A helical minibinder against NusB

The starting design is a 66-residue minibinder that rests its first and third helices against the transcription antitermination protein NusB from Rhodospirillaceae. All structures here are computed, and each change in binding reflects how a structure prediction model rates that variant's interface, not a measurement.

Target sequence: MTDKKQKTPGPTPRQLARIAAAQALFQQDFNKVTTARLILDFRQSYLEPNTDEILFAQLVDAAAERMPELDAIISANLSEGWTIERIDPVLRAILRVGITELMAMLDVPARVVITEYVDVAHAFFGGKEPGMVNGLLDKVARTIRDAEFS

Starting design: SLDRARELAEEFYERVKEQYSPSEAREFLRIIEGIFAASDDESEILQALNREGFRYLREAQARARQ

Modelled complex:
């Protein structure tokens, strides 16, 4: 007799952290503050309740530390004719965080990471961008997480 | 200088125009104008633009998914 559908829950605390990390990296392209100041500002005024603040800070710190490497990885995996300067800056931020999680958070299976960042892309885009996240992160994961794909 | 802030404002305004009606886009422009009027510190303006811009973008996708 319980035929009512449950509503889809909102983003998990970890998904909120991933979304916020992408927003922080996007802002860093325009606002020249330290990574520590960026994290502090987000924690004081941006983060939604129930955001996983530890994961947020870990992702932003790790991405900022590796930014040239992340950008090289993105550039190497873009389709012919695309450069990192030409892709949407919000999409670029999502890819930076996604690759960071693939590199640094080995306790999360690569296919789960890919799915989570495709979902992050859906928070910002209604077009082709979630598919581009899926394709690029899959290529990267097969290189840096190859044991999970054999 | 406020050059970075004007660039970011234009960036978000173009995205809002793609996702919202003309009247809603004009309301966002009034929000931008209010942000610039409330501060002369570029870092504070950039932070406020980022907050309001992403609020609009995420709301547009939330509506489309409902």
């Amino acid at each position: 007799m319980t035929d009512k559908k449950q509503k889809t829950p909102g983003p998990t605390p970890r998904q909120l952290a991933r979304i916020a990390a992408a927003q922080a990296l996007f802002q860093q392209d325009f606002n020249k503050v330290t990574t520590a100041r960026l994290i502090l500002d987000f924690r004081q005024s941006y983060l939604e309740p129930n955001t996983d603040e530890i994961l947020f800070a870990q992702l932003v710190d790790a991405a900022a530390e590796r930014m040239p490497e992340l950008d090289a990885i993105i550039s190497a995996n873009l389709s012919e004719g695309w450069t990192i300067e030409r892709i949407d800056p919000v999409l670029r931020a999502i890819l930076r965080v996604g690759i960071t999680e693939l590199m640094a958070m080995l306790d999360v299976p690569a296919r789960v990471v890919i799915t989570e960042y495709v979902d992050v892309a859906h928070a910002f885009f209604g077009g082709k961008e979630p598919g581009m996240v899926n394709g690029l992160l899959d290529k990267v994961a097969r290189t840096i997480r190859d044991a999970e794909f054999s | 200088s406020l050059d970075r802030a004007r660039e970011l404002a234009e960036e978000f305004y173009e995205r809002v125009k793609e996702q919202y009606s003309p009247s809603e886009a004009r309301e966002f422009l009034r929000i931008i104008e209010g942000i610039f009027a409330a501060s002369d510190d570029e870092s504070e303006i950039l932070q406020a633009l980022n907050r309001e811009g992403f609020r609009y973008l995420r709301e547009a996708q939330a509506r489309a998914r409902q």

On the binder's first helix, Arg4, Glu7, Leu8 and Phe12 cover an aromatic patch formed by the target's Phe26 and Phe30, and Arg15 pairs with target Asp88. The third helix runs from Ser43, hydrogen-bonded to target Asn31, through Phe54 to Gln61, which lies against target Ala123, Phe124 and Phe125. Each round makes one swap in the working design, the highest-ranked sequence up to that point, and is judged against it.

Round 1 is Leu8Met, on the first helix, where the leucine lies against target Phe26 and Phe30. Predicted affinity rises, and Met8 enters the working design. The methionine keeps both rings and also reaches target Gln27, while binder Asn50 gains a hydrogen bond to the backbone of target Gln23. A flexible, unbranched chain probably follows the aromatic surface better than leucine does.

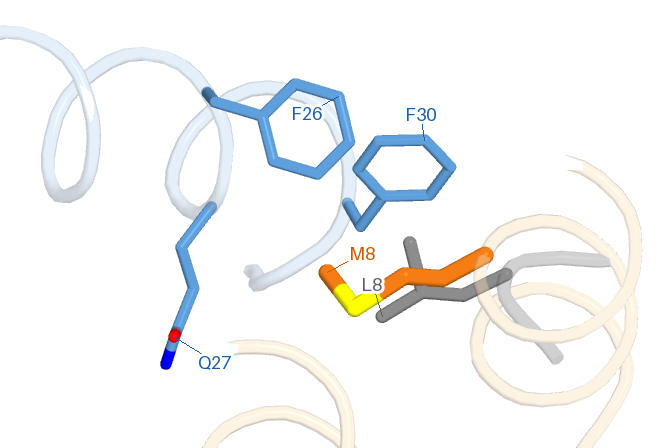
Leu8Met beside target Phe26, Gln27 and Phe30, with the old side chain in gray, the new one in orange and target residues in blue. Dashes in these pictures mark polar contacts in a single prediction; the text follows the consensus of the predictions, so the two can differ.

Round 2, Met8Ile, replaces the methionine that spans target Phe26, Gln27 and Phe30. The variant is expected to be a far weaker binder, so Met8 stays. The model cannot place it on the target with confidence, leaving no contacts to read. Isoleucine is also hydrophobic, which suggests a problem of shape, perhaps its branch next to the backbone.

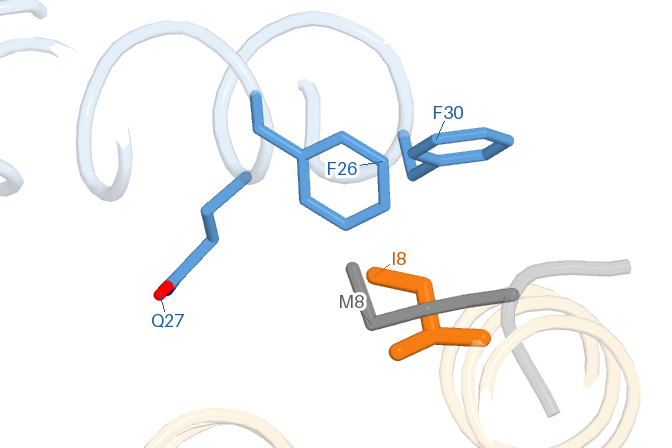
Met8Ile with target Phe26, Gln27 and Phe30.

Round 3 makes Leu46Ile on the third helix, where the leucine touches target Phe30 and Asn31. The swap is predicted to stabilize the complex and is carried forward. Ile46 retains those neighbors and adds target Gln27. Elsewhere, binder Arg15 meets target Phe125, and the backbone of binder Asn50 hydrogen-bonds to target Tyr46. Removing leucine's forked tip may let the helix settle more comfortably.

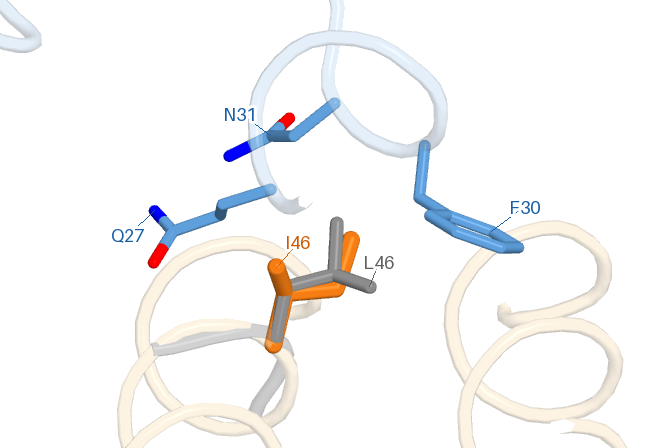
Leu46Ile with target Gln27, Phe30 and Asn31.

In round 4, Phe12Tyr adds a hydroxyl to the first-helix ring that leans on target Phe26. Predicted affinity falls sharply, and Phe12 is retained. No reliable arrangement of the complex emerges, so the cause is uncertain. The hydroxyl may lack room, or may be buried without a hydrogen-bond partner to replace the water it loses.

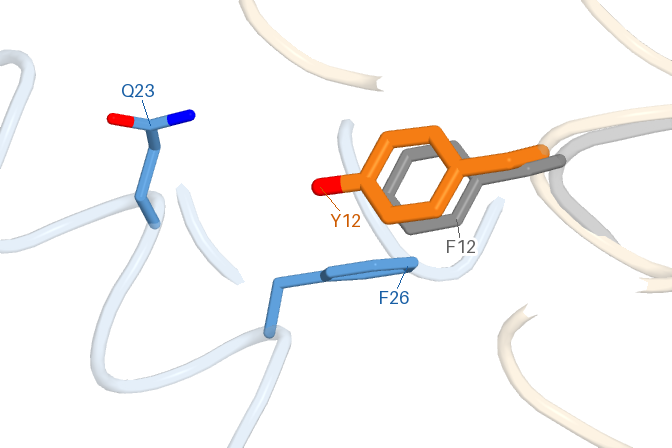
Phe12Tyr with target Gln23 and Phe26.

Round 5 is Arg15Tyr, a turn further along, where the arginine forms a salt bridge with target Asp88 and touches target Phe125. This is predicted to be very damaging, and the working design keeps Arg15. The variant's position on the target is again uncertain. A rigid, neutral ring may be a poor substitute for a long, charged chain that can bend toward polar partners.

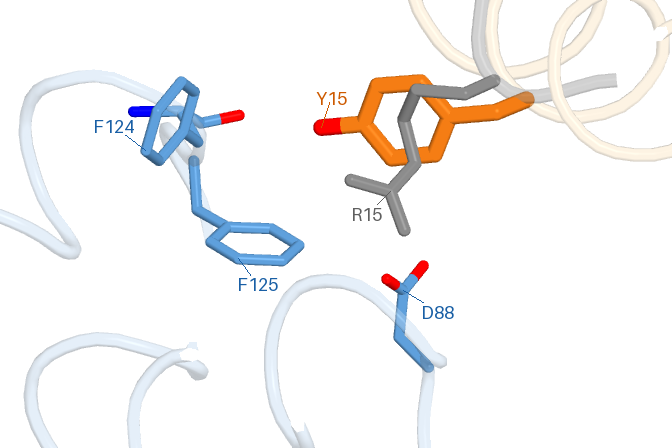
Arg15Tyr, laid onto the earlier design's pose, with target Asp88, Phe124 and Phe125.

Round 6 brings Glu11Tyr to the first helix, where the glutamate touches only target Pro89. Predicted affinity rises steeply, and Tyr11 joins the working design. The tyrosine lies against target Phe26, Asp88, Pro89 and Val90 and hydrogen-bonds to Asp88. It probably suits this mixed site by covering nonpolar surface and offering the aspartate a donor in place of a like charge. Binder Arg15 trades its salt bridge with Asp88 for a hydrogen bond to the backbone of target Phe124, and binder Gln47 picks up target Ser45 and Tyr46.

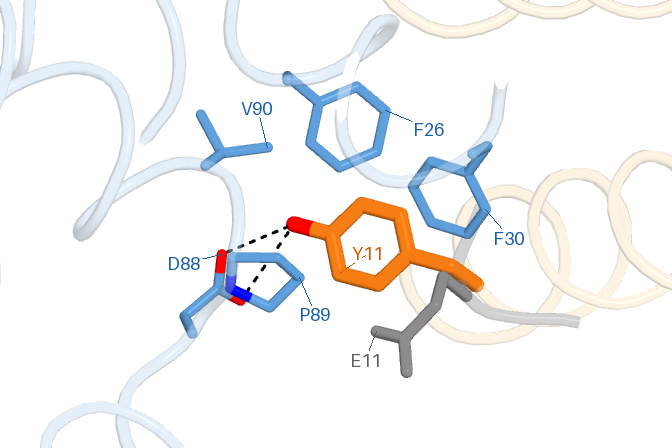
Glu11Tyr with target Phe26, Phe30, Asp88, Pro89 and Val90.

Round 7, Arg58Val, shortens a third-helix residue that pairs with target Glu48 and rests on target Ala123 and Phe124. Predicted affinity holds about level, and the swap is not adopted. Valine keeps only Phe124, while binder Arg15 regains its bridge to target Asp88. The Glu48 pairing seems to add little, as is common for salt bridges open to water.

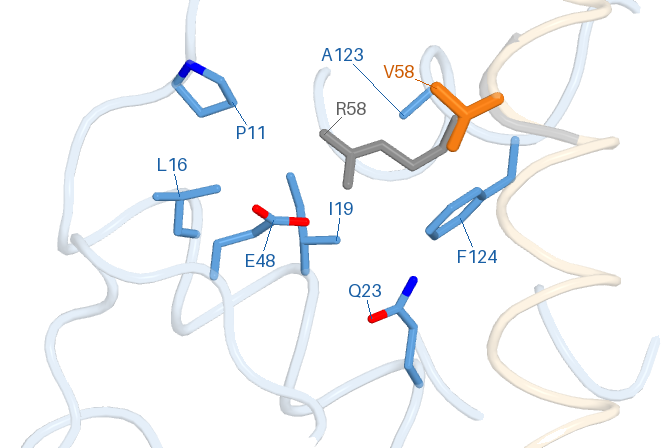
Arg58Val with nearby target residues, including Ile19, Glu48, Ala123 and Phe124.

In round 8, Tyr11Ala removes the ring that contacts target Phe26, Asp88, Pro89 and Val90. The swap is predicted to destabilize the complex severely, so Tyr11 remains. Alanine merely grazes target Phe30. Binder Arg15 now bridges to target Asp88 and Glu129, and binder Leu57 meets target Phe124, but these do not compensate. Since alanine also lacks glutamate's charge, the gain in round 6 most likely depends on the tyrosine itself.

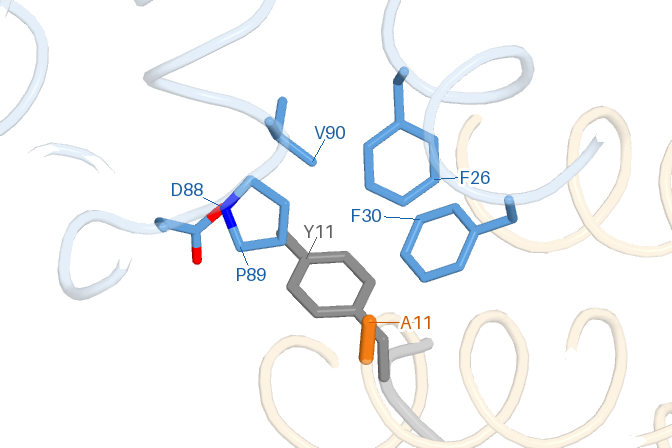
Tyr11Ala with target Phe26, Phe30, Asp88, Pro89 and Val90.

Round 9 is Arg51Leu, on the third helix, where the arginine hydrogen-bonds to the backbone of target Ser45 and lies along Tyr46 in the same loop. The change is predicted to be tolerated, without gain, and Arg51 stays. Leucine holds Tyr46, although both position 51 and binder Gln47 lose their bonds to Ser45. Those bonds appear dispensable.

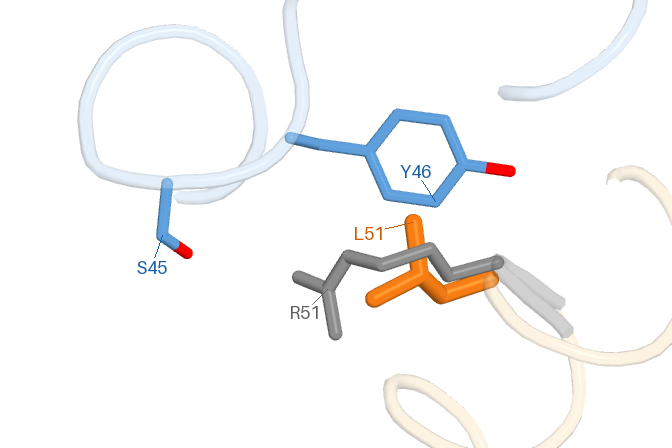
Arg51Leu with target Ser45 and Tyr46.

Round 10 makes Gln47Leu, one turn earlier, where the glutamine hydrogen-bonds to target Ser45 and touches target Tyr46. The variant is expected to bind about equally well and is set aside. Leucine sits against target Phe42 and Tyr46, and binder Asn50 loses its backbone bond to Tyr46. The added nonpolar contact may roughly balance the lost polar ones.

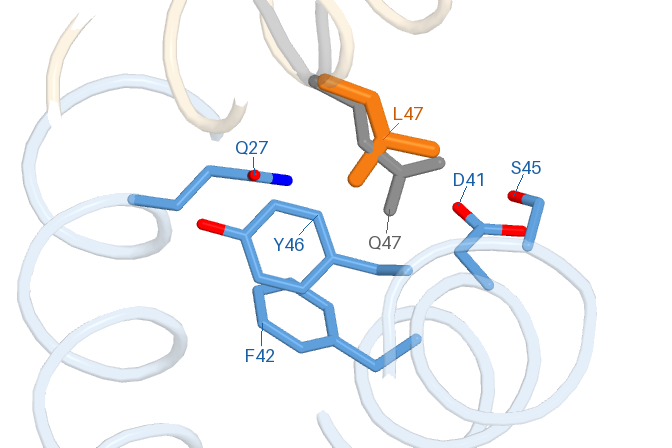
Gln47Leu with target Gln27, Asp41, Phe42, Ser45 and Tyr46.

Round 11, Arg51Val, returns to the arginine beside target Ser45 and Tyr46. Predicted affinity hardly moves, and the working design is unchanged. Valine still touches Tyr46. Binder Gln47 shifts its hydrogen bonding from Ser45 to target Asp41 and Tyr46, while binder Asn50 gives up its bonds to Tyr46. Taken with round 9, this suggests that position 51 needs neither length nor charge.

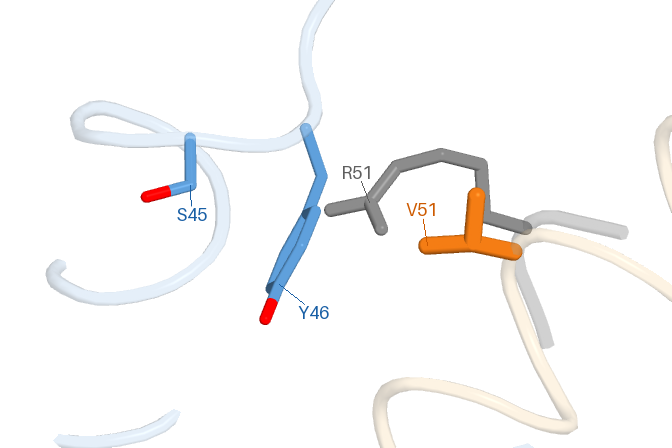
Arg51Val with target Ser45 and Tyr46.

In round 12, Phe54Ser takes away a third-helix ring lodged among target Gln23, Phe26, Val90 and Phe124. The complex is predicted to be about as stable as before, and Phe54 is kept. Serine contacts only Gln23, to which it hydrogen-bonds. Among other shifts, binder Asn50 meets target Phe26 and binder Met8 leaves target Gln27. The contacts do not readily explain why losing so much hydrophobic surface costs so little.

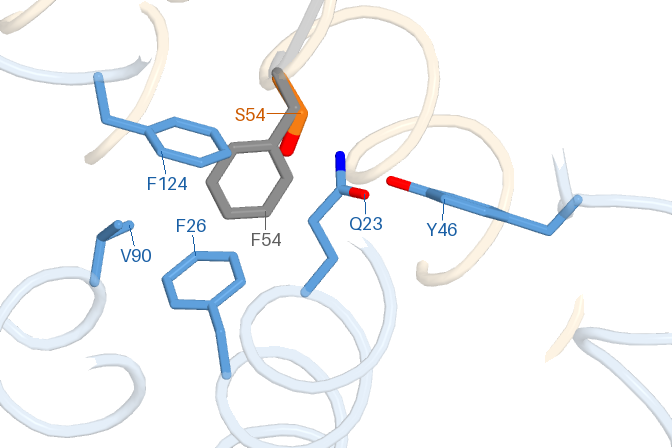
Phe54Ser with target Gln23, Phe26, Tyr46, Val90 and Phe124.

Round 13 is Asn50Ala, at a third-helix residue hydrogen-bonded to target Gln27, Tyr46 and the backbone of Gln23. Predicted affinity is essentially unchanged, so Asn50 stays. Alanine simply rests on Gln27, while binder Arg15, Gln47 and Arg58 pick up target Asp88, Asp41 and Ile19, respectively. The asparagine's bonds may do little more than repay the cost of taking its amide out of water.

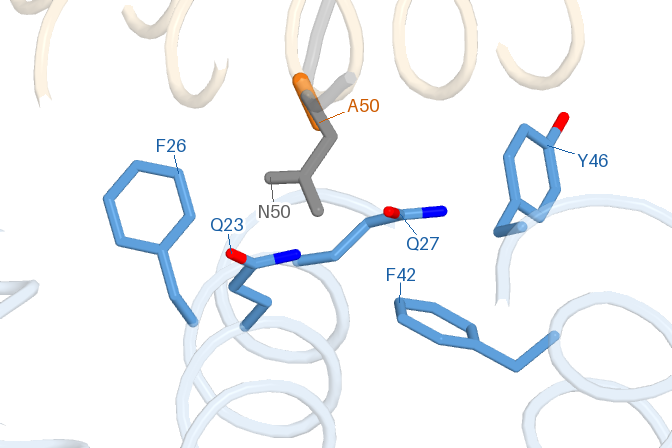
Asn50Ala with target Gln23, Phe26, Gln27, Phe42 and Tyr46.

Round 14, Ile46Ala, trims the side chain that meets target Gln27, Phe30 and Asn31. The swap is predicted to be roughly neutral, and Ile46 is retained. Alanine loses Phe30 but keeps Gln27 and Asn31. The gain in round 3 therefore probably owes more to removing an awkward leucine than to isoleucine's bulk.

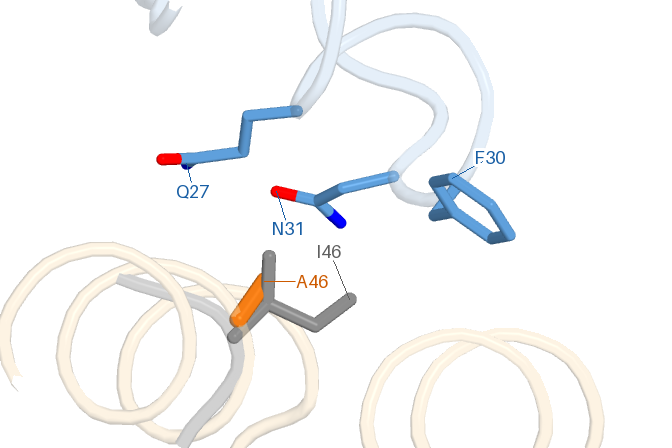
Ile46Ala with target Gln27, Phe30 and Asn31.

Round 15, Gln47Lys, puts a positive charge where the glutamine contacts target Ser45 and Tyr46. The variant is expected to be neither a stronger nor a weaker binder and is not carried forward. Lysine leaves those residues to form a salt bridge with target Asp41, and binder Asn50 loses its bond to the backbone of target Gln23. Position 47 seems able to exchange partners at little net cost or benefit.

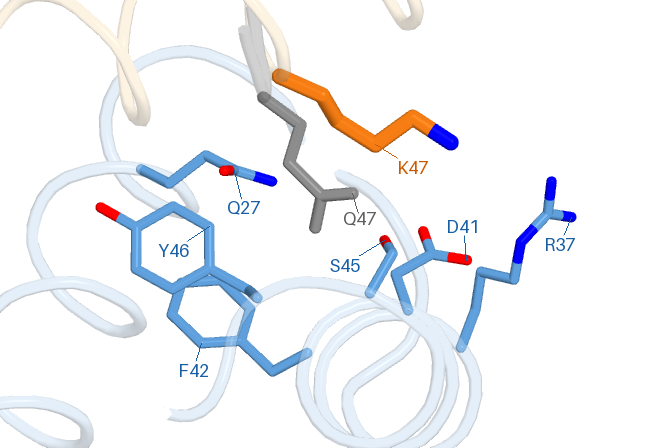
Gln47Lys with target Gln27, Arg37, Asp41, Phe42, Ser45 and Tyr46.

In round 16, Asn50Ser shortens the residue bonded to target Gln23, Gln27 and Tyr46. Predicted affinity stays about the same, and Asn50 remains. Serine preserves the hydrogen bonds to Gln27 and Tyr46 but not to Gln23, and binder Gln47 and Arg51 release target Ser45. As with alanine, the result suggests that the details of this polar network matter little.

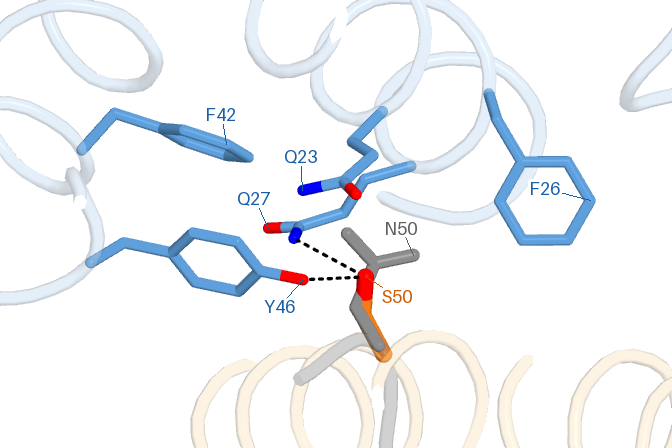
Asn50Ser with target Gln23, Phe26, Gln27, Phe42 and Tyr46.

The best design of the series is Leu8Met/Glu11Tyr/Leu46Ile. It is expected to be a far stronger binder than the starting design, and its interface is modelled with confidence.

Final design: SLDRAREMAEYFYERVKEQYSPSEAREFLRIIEGIFAASDDESEIIQALNREGFRYLREAQARARQ

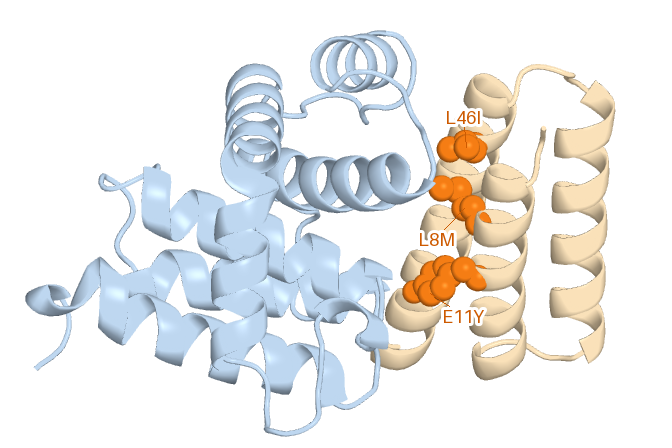
The whole final complex, with the target in pale blue, the binder in pale orange and the side chains of Met8, Tyr11 and Ile46 as orange spheres.

The predictions favor a binder whose first helix closely fits the target's Phe26 and Phe30 and the neighboring Asp88, Pro89 and Val90. Among the residues tried, that means flexible methionine at binder position 8, tyrosine at 11 for both ring contact and a hydrogen bond, phenylalanine at 12, and arginine at 15, though its salt bridge need not persist. Isoleucine at 8, alanine or glutamate at 11, and tyrosine at 12 or 15 are the choices to avoid, each being predicted to bind far more weakly.

On the third helix, the predictions favor isoleucine or alanine over leucine at position 46. Positions 47, 50, 51, 54 and 58 accept every swap tried with little change in predicted affinity, however well connected they look. Those swaps are made one at a time, so they do not show that the helix could give up all these contacts together. They do suggest that there is room to vary it, provided Met8, Tyr11, Phe12 and Arg15 stay in place.